User: The target is ubiquitin from Sulfolobaceae: MIKIVLKGPLVSQIGKREIEINATSIFEALSSIDNGKSILIDRNNKIRAGYIILVNGKDWRMLESNYLQPNDIIEIIPVNHGG
The starting design is a nanobody: QVQLVESGGGLVQAGGSLRLSCAASGYISHINDLGWYRQAPGKERELVAGILIKSGRTYYADSVKGRFTISRDNAKNTVYLQMNSLKPEDTAVYYCAAFDGHTVGRMYWGQGTQVTVSS

Predicted structure:
């Protein structure tokens, strides 16, 4: 089981602040949250820009792998464009 | 720009074995990991096993640990899934997957190969 923590407008969009799911990869976890609505992953299977996605406090792009360990915590933070 | 071609699926009795193969081609220099996902009817696609291209480190779903082994032939850009002690619940379409985690955060999928385990 992993824990997903949603921030900002995502809480309203998804209807939850925290979610526990059984996922073993980042892509699997994000797809489950999207539930077909393409909020986090676009129609070309690409993770959308405009979010900071942290796994145990570390940006997903800095991780060794796409794969998750039990009890990992994913934080998803929408980023407003600030000038 | 990444092409994945699976093979090795089929019908097998419970307790049997199958070996799946996936040949990767195209712009593979940016691929972080290769893996196998599966999707049973009415269920979401789930990770089965994955392997990091750089280190060779492997990952498995709990449901297949001890029964399935992922491996890679570095010279041929081919990944394999050895499936032993197969159970009816392993019945699914198995997809090879490649993740580009360094540039764009994109997942590439093969067309899938059917594995059916009968009792």
């Amino acid at each position: 089981m992993i824990k997903i923590v949603l921030k900002g407008p995502l809480v309203s969009q998804i209807g939850k602040r925290e979610i526990e799911i059984n996922a073993t990869s980042i892509f699997e976890a994000l797809s489950s949250i999207d539930n077909g609505k393409s909020i986090l992953i676009d129609r070309n299977n690409k993770i959308r820009a405009g979010y900071i996605i942290l796994v145990n406090g570390k940006d997903w792009r800095m991780l060794e792998s796409n794969y998750l360990q039990p009890n990992d915590i994913i934080e998803i933070i929408p980023v407003n464009h600030g000038g | 720009q990444v092409q994945l071609v699976e093979s090795g699926g089929g019908l097998v009795q419970a307790g049997g074995s199958l070996r799946l193969s996936c040949a990767a081609s195209g712009y593979i220099s940016h691929i972080n990991d290769l893996g196998w996902y599966r999707q049973a009817p009415g269920k979401e696609r789930e990770l089965v096993a994955g392997i990091l291209i750089k280190s060779g480190r492997t990952y498995y779903a709990d449901s297949v640990k001890g029964r399935f082994t992922i491996s890679r032939d570095n010279a041929k850009n081919t990944v394999y899934l050895q499936m032993n002690s197969l159970k009816p619940e392993d019945t699914a379409v198995y997809y090879c997957a490649a993740f580009d985690g360094h540039t764009v955060g994109r997942m590439y999928w093969g067309q899938g190969t059917q594995v059916t385990v009968s009792s």
How does it sit?

Reply: Every structure and binding effect here is computed, not measured. Numbering runs sequentially along each chain, without an antibody scheme.

The binder's D33, L34, L47, L52 and Y59 surround target Y67, while binder R57 forms a salt bridge with target E64 and binder Y37 hydrogen-bonds to target S25. In CDR3, F99 rests against target W60 and N66, and M107 against target F27. Binder G105 and M107 pair backbone to backbone with target I47 and N45.

User: Is the N32Q/F99E design a stronger or weaker binder than the start?

Reply: Weaker, by prediction. N32 in CDR1 only grazes target E64 and N66, but F99 lies against target W60, where glutamate puts a charge in place of a ring. The design has no reliable pose, and either mutation could be responsible.

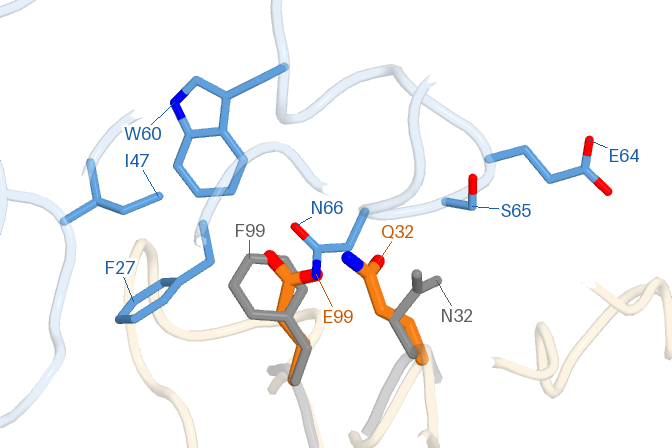
N32Q/F99E overlaid on the earlier pose near target W60, E64 and N66, with old side chains gray, new ones orange and target residues blue. These views use one predicted model apiece and draw its polar contacts as dashes; the text goes by what most predictions agree on, which may be fewer bonds.

User: Does L52K make a better or worse binder?

Reply: A worse one, as modelled. This CDR2 leucine nestles against target E64, S65 and Y67. Lysine could in principle pair with E64, but no convincing pose emerges, so the site may prefer compact nonpolar packing.

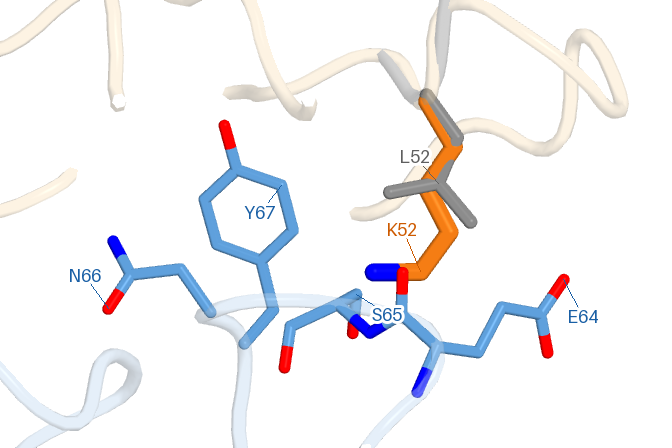
L52K overlaid on the earlier pose beside target E64, S65 and Y67.

User: What would you expect from F99Q?

Reply: Expect weaker binding, with an uncertain pose. Glutamine is neutral, so avoiding charge is not enough here. The ring's contact with target W60 and N66 probably matters.

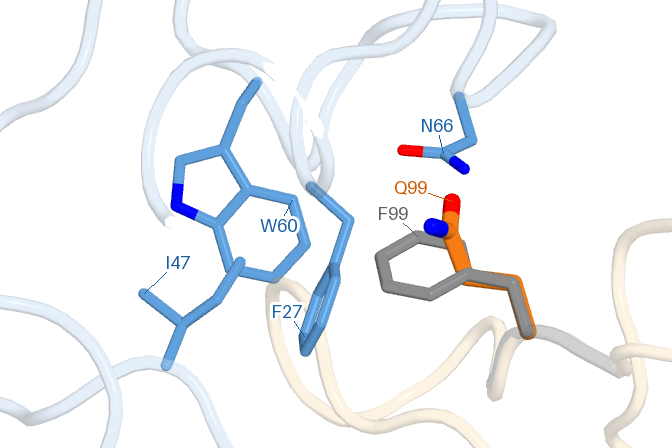
F99Q overlaid on the earlier pose near target W60 and N66.

User: Does Y59I/V104N lose affinity?

Reply: No, it gains predicted affinity and becomes the incumbent, the best design so far. In CDR2, I59 keeps the tyrosine's contact with target Y67 but drops S65. In CDR3, V104 leans on target K46, whereas N104 only brushes I47, A49, W60 and R61. These contacts do not explain the gain, and neither mutation can be credited alone.

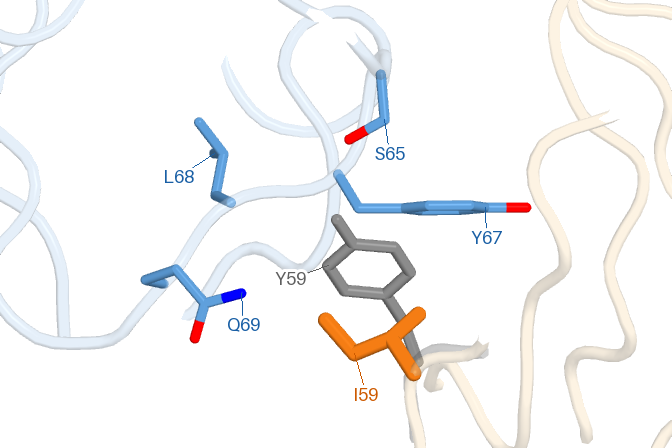
Y59I beside target S65 and Y67.

User: Is adding L52V likely to gain or lose affinity?

Reply: Likely to gain a great deal, and it carries forward. In the incumbent, L52 reaches only target S65, while valine meets E64, S65 and Y67. Binder N32 gains a hydrogen bond to the target's E64 backbone, and binder D33 one to target N66. The shorter side chain may let both CDRs settle closer.

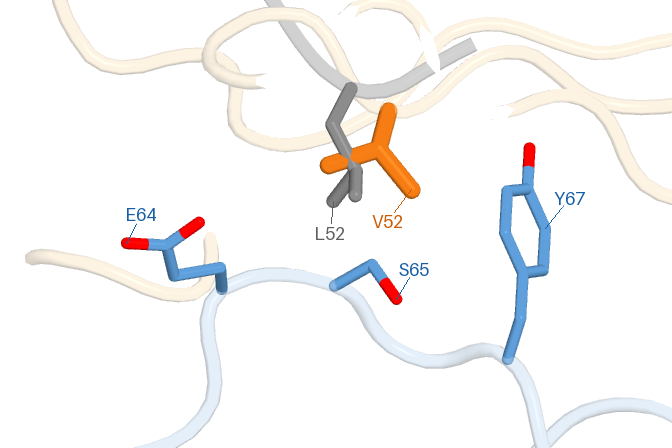
L52V against target E64, S65 and Y67.

User: Is G50F going to bind worse?

Reply: Yes, far worse in prediction. This CDR2 glycine lies just within reach of target Y67, and phenylalanine leaves no dependable pose. There is probably no room for a ring.

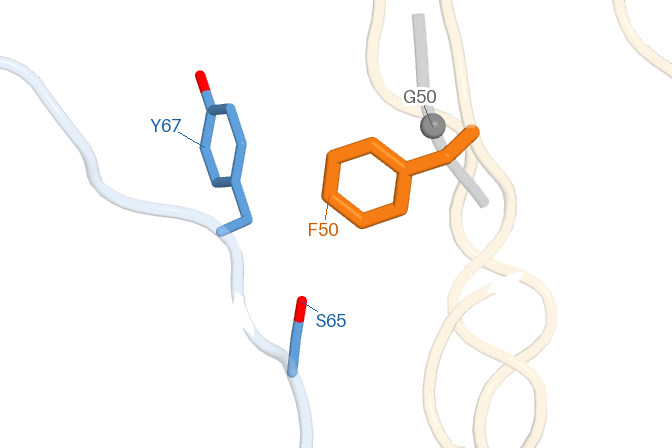
G50F near target S65 and Y67.

User: Is N32S/L34M stronger or weaker than the incumbent?

Reply: Neither: it is predicted about on par, and the incumbent stays. Serine loses N32's hydrogen bond to target E64 and only skims E64 and S65, so that bond appears dispensable. M34 keeps the bond to target Y67, which uses the binder's backbone rather than its side chain.

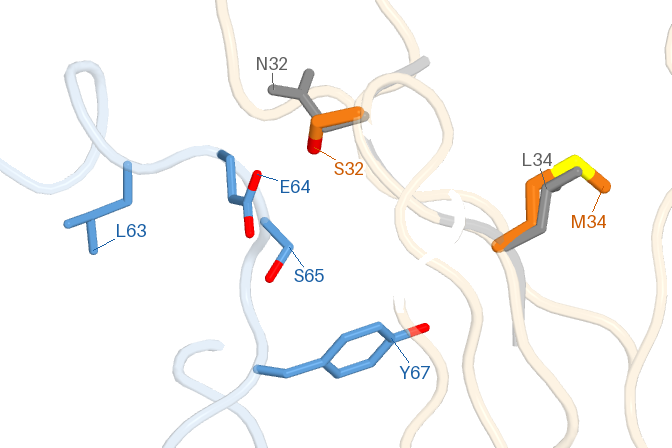
N32S/L34M near target E64, S65 and Y67.

User: Does M107F make a better or worse binder?

Reply: A far better one, as computed, and the new incumbent. Methionine's packing is limited to target F27. Phenylalanine adds N45, I47 and N66 while retaining the backbone bond to N45. Binder Y37 also closes against target S25 and F27, and binder N32 bonds to the target's L63 backbone. The broad ring seems to fill a hollow that methionine leaves partly empty.

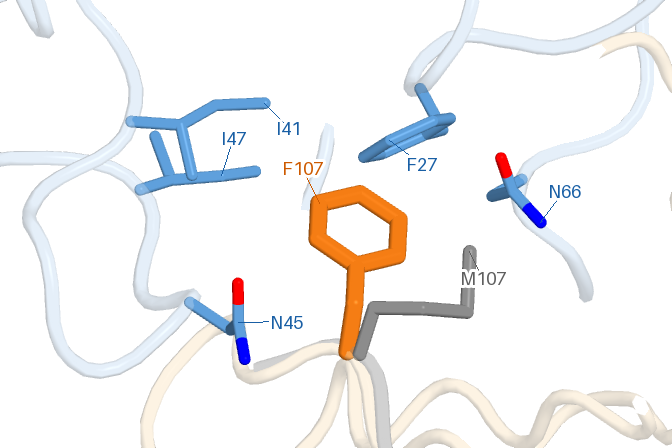
M107F among target F27, N45, I47 and N66.

User: What would you expect from F99L?

Reply: Expect weaker binding. Leucine still meets target W60 and N66 but misses I47, which F99 now reaches. Binder N104 gains a bond to the target's I47 backbone, but binder N32 and F107 lose their contacts with target L63 and the packing at N45, respectively. Being nonpolar is apparently insufficient without the ring's reach.

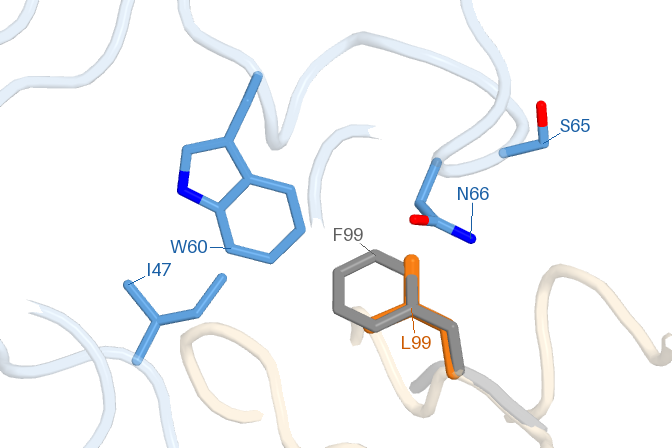
F99L near target I47, W60 and N66.

User: Does G35K/I59R lose affinity?

Reply: Yes, predicted affinity falls sharply, and no trustworthy pose remains. G35 in CDR1 lightly touches target Y67, and I59 rests against it. Two long, charged side chains may crowd that tyrosine, though their effects cannot be separated.

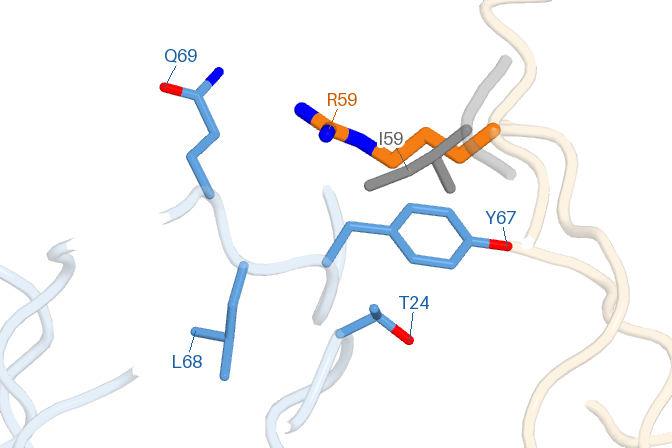
I59R near target T24 and Y67.

User: Is I59L/F107L likely to gain or lose affinity?

Reply: Likely to lose a lot. L59 still meets target Y67, but L107 keeps only target F27 and the backbone bond to N45. Binder N32, D33 and Y37 lose hydrogen bonds to target L63, N66 and S25. The reduced packing points toward position 107, although this pair alone cannot establish that.

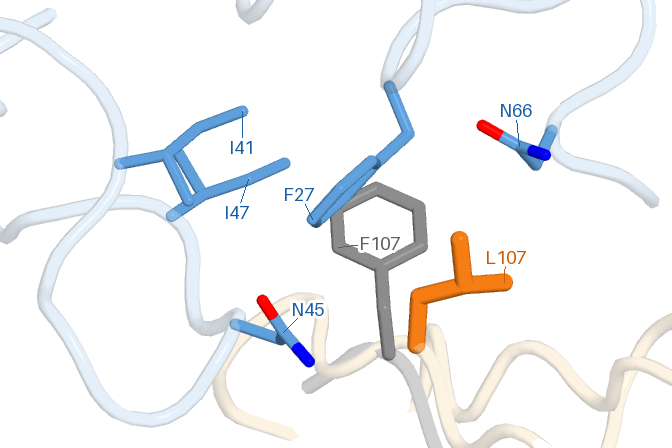
F107L near target F27, N45, I47 and N66.

User: Is D33Y/F107D going to bind worse?

Reply: Yes, it is predicted far worse, with no settled pose. D33 in CDR1 hydrogen-bonds to target N66 and touches S65 and Y67, where tyrosine may be too bulky. D107 would put a charge beside the nonpolar target F27 and I47. Either could do the damage.

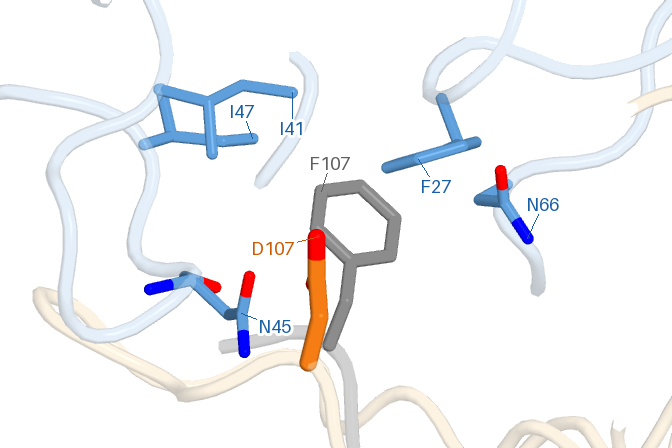
D33Y/F107D overlaid on the earlier pose, showing F107D near target F27 and I47.

User: Is G50W/G105V stronger or weaker than the incumbent?

Reply: Much weaker in the model, which finds no credible pose. Tryptophan probably crowds target Y67, as phenylalanine seems to at position 50. Valine may also disturb G105's backbone pairing with target I47, but its effect is not isolated.

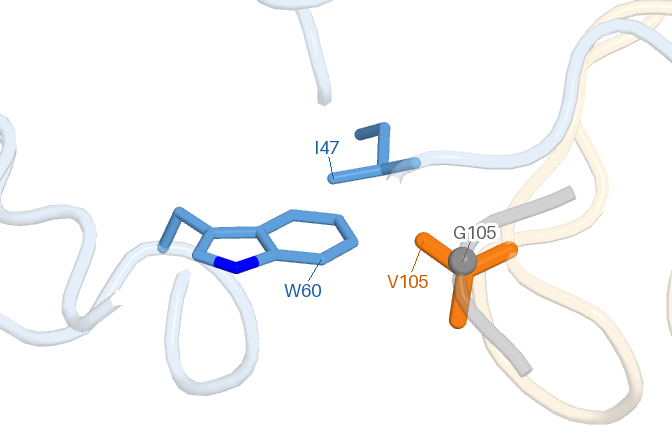
G105V near target I47 and W60.

User: Does I59L alone make a better or worse binder?

Reply: Neither; predicted binding stays comparable, and I59 is retained. Both isomers lie against target Y67, although binder Y37 loses its packing with target S25. This suggests that F107L drives the loss in I59L/F107L.

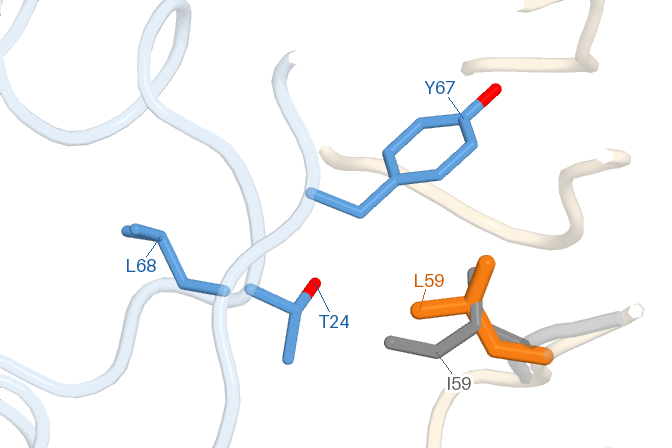
I59L beside target T24 and Y67.

User: What would you expect from F107V?

Reply: Expect much weaker binding. Valine keeps target F27 and the backbone bond to N45, but gives up packing with N45, I47 and N66. The contacts that binder N32 and Y37 gain with M107F also disappear. Like leucine, valine seems too small for the hollow.

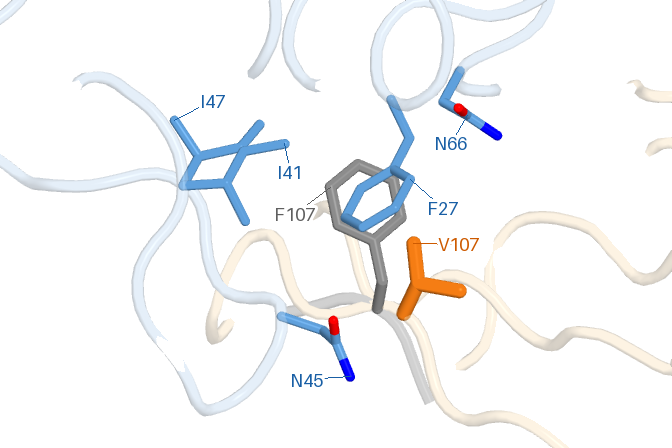
F107V near target F27, N45, I47 and N66.

User: Does G50I/G105F lose affinity?

Reply: Yes, a great deal by prediction, and the pose shifts. I50 grazes target R61 instead of Y67, and F105 has no lasting contact in place of glycine's bond to target I47. Binder D33 loses its bond to target N66, and both D33 and L34 lose contacts with target Y67. Added bulk at either glycine may displace the binder.

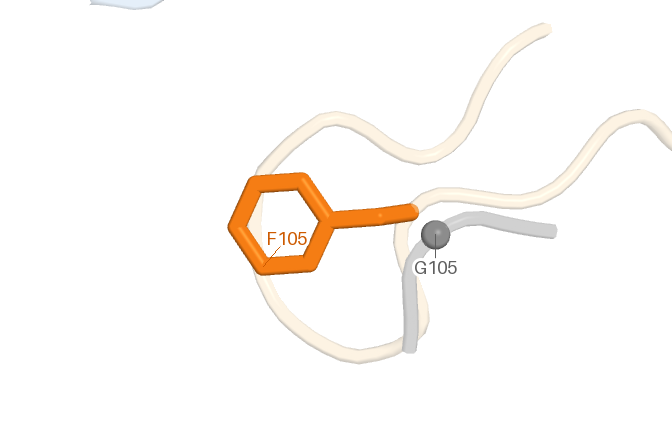
G105F with the old binder overlaid on the new pose, where no target residue is close enough to draw.

User: Is I59L/F107W likely to gain or lose affinity?

Reply: Likely neither; affinity probably holds, and the incumbent stays. L59 keeps target Y67. W107 retains phenylalanine's contacts, adds target I26 and I41, and hydrogen-bonds to N66. However, binder Y37 loses its bond to target S25, and binder F99 loses target I47, which may offset those gains.

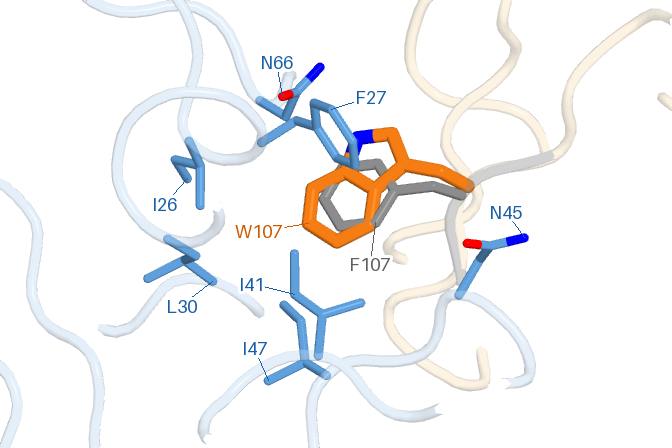
F107W among target I26, F27, I41, N45, I47 and N66.

User: Which design is best overall?

Reply: L52V/Y59I/V104N/M107F, predicted to bind far better than the start, with a confidently modelled interface.
Its sequence is: QVQLVESGGGLVQAGGSLRLSCAASGYISHINDLGWYRQAPGKERELVAGIVIKSGRTIYADSVKGRFTISRDNAKNTVYLQMNSLKPEDTAVYYCAAFDGHTNGRFYWGQGTQVTVSS

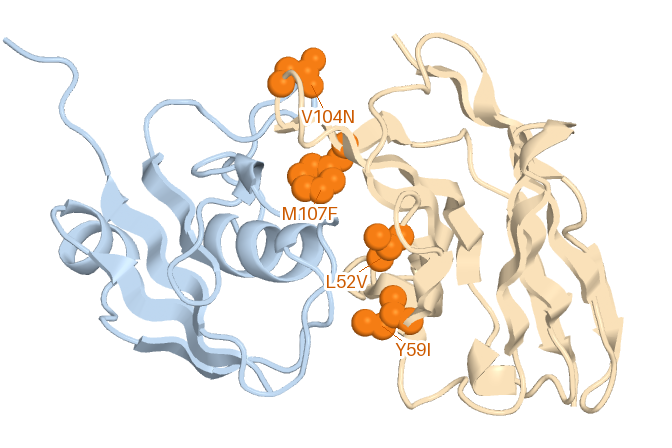
The final complex, with the target pale blue, the binder pale orange and the mutated side chains as orange spheres.

User: What does this target want from a binder?

Reply: The predictions favor aromatic side chains at two binder positions: phenylalanine or tryptophan at 107, against target F27, N45, I47 and N66, and phenylalanine at 99, against target I47, W60 and N66. Around target Y67 they favor compact nonpolar residues, with valine at binder 52 and isoleucine or leucine at 59.

They also favor keeping the hydrogen bonds from binder D33 to target N66, and from the backbones of binder 34, 105 and 107 to target Y67, I47 and N45. Binder positions 32 and 34 tolerate some change.

Avoid small aliphatic residues at 107, polar or smaller ones at 99, lysine at 52 and bulk at G50. Binder G35 and G105 are also safest left alone, though that evidence comes only from paired mutations.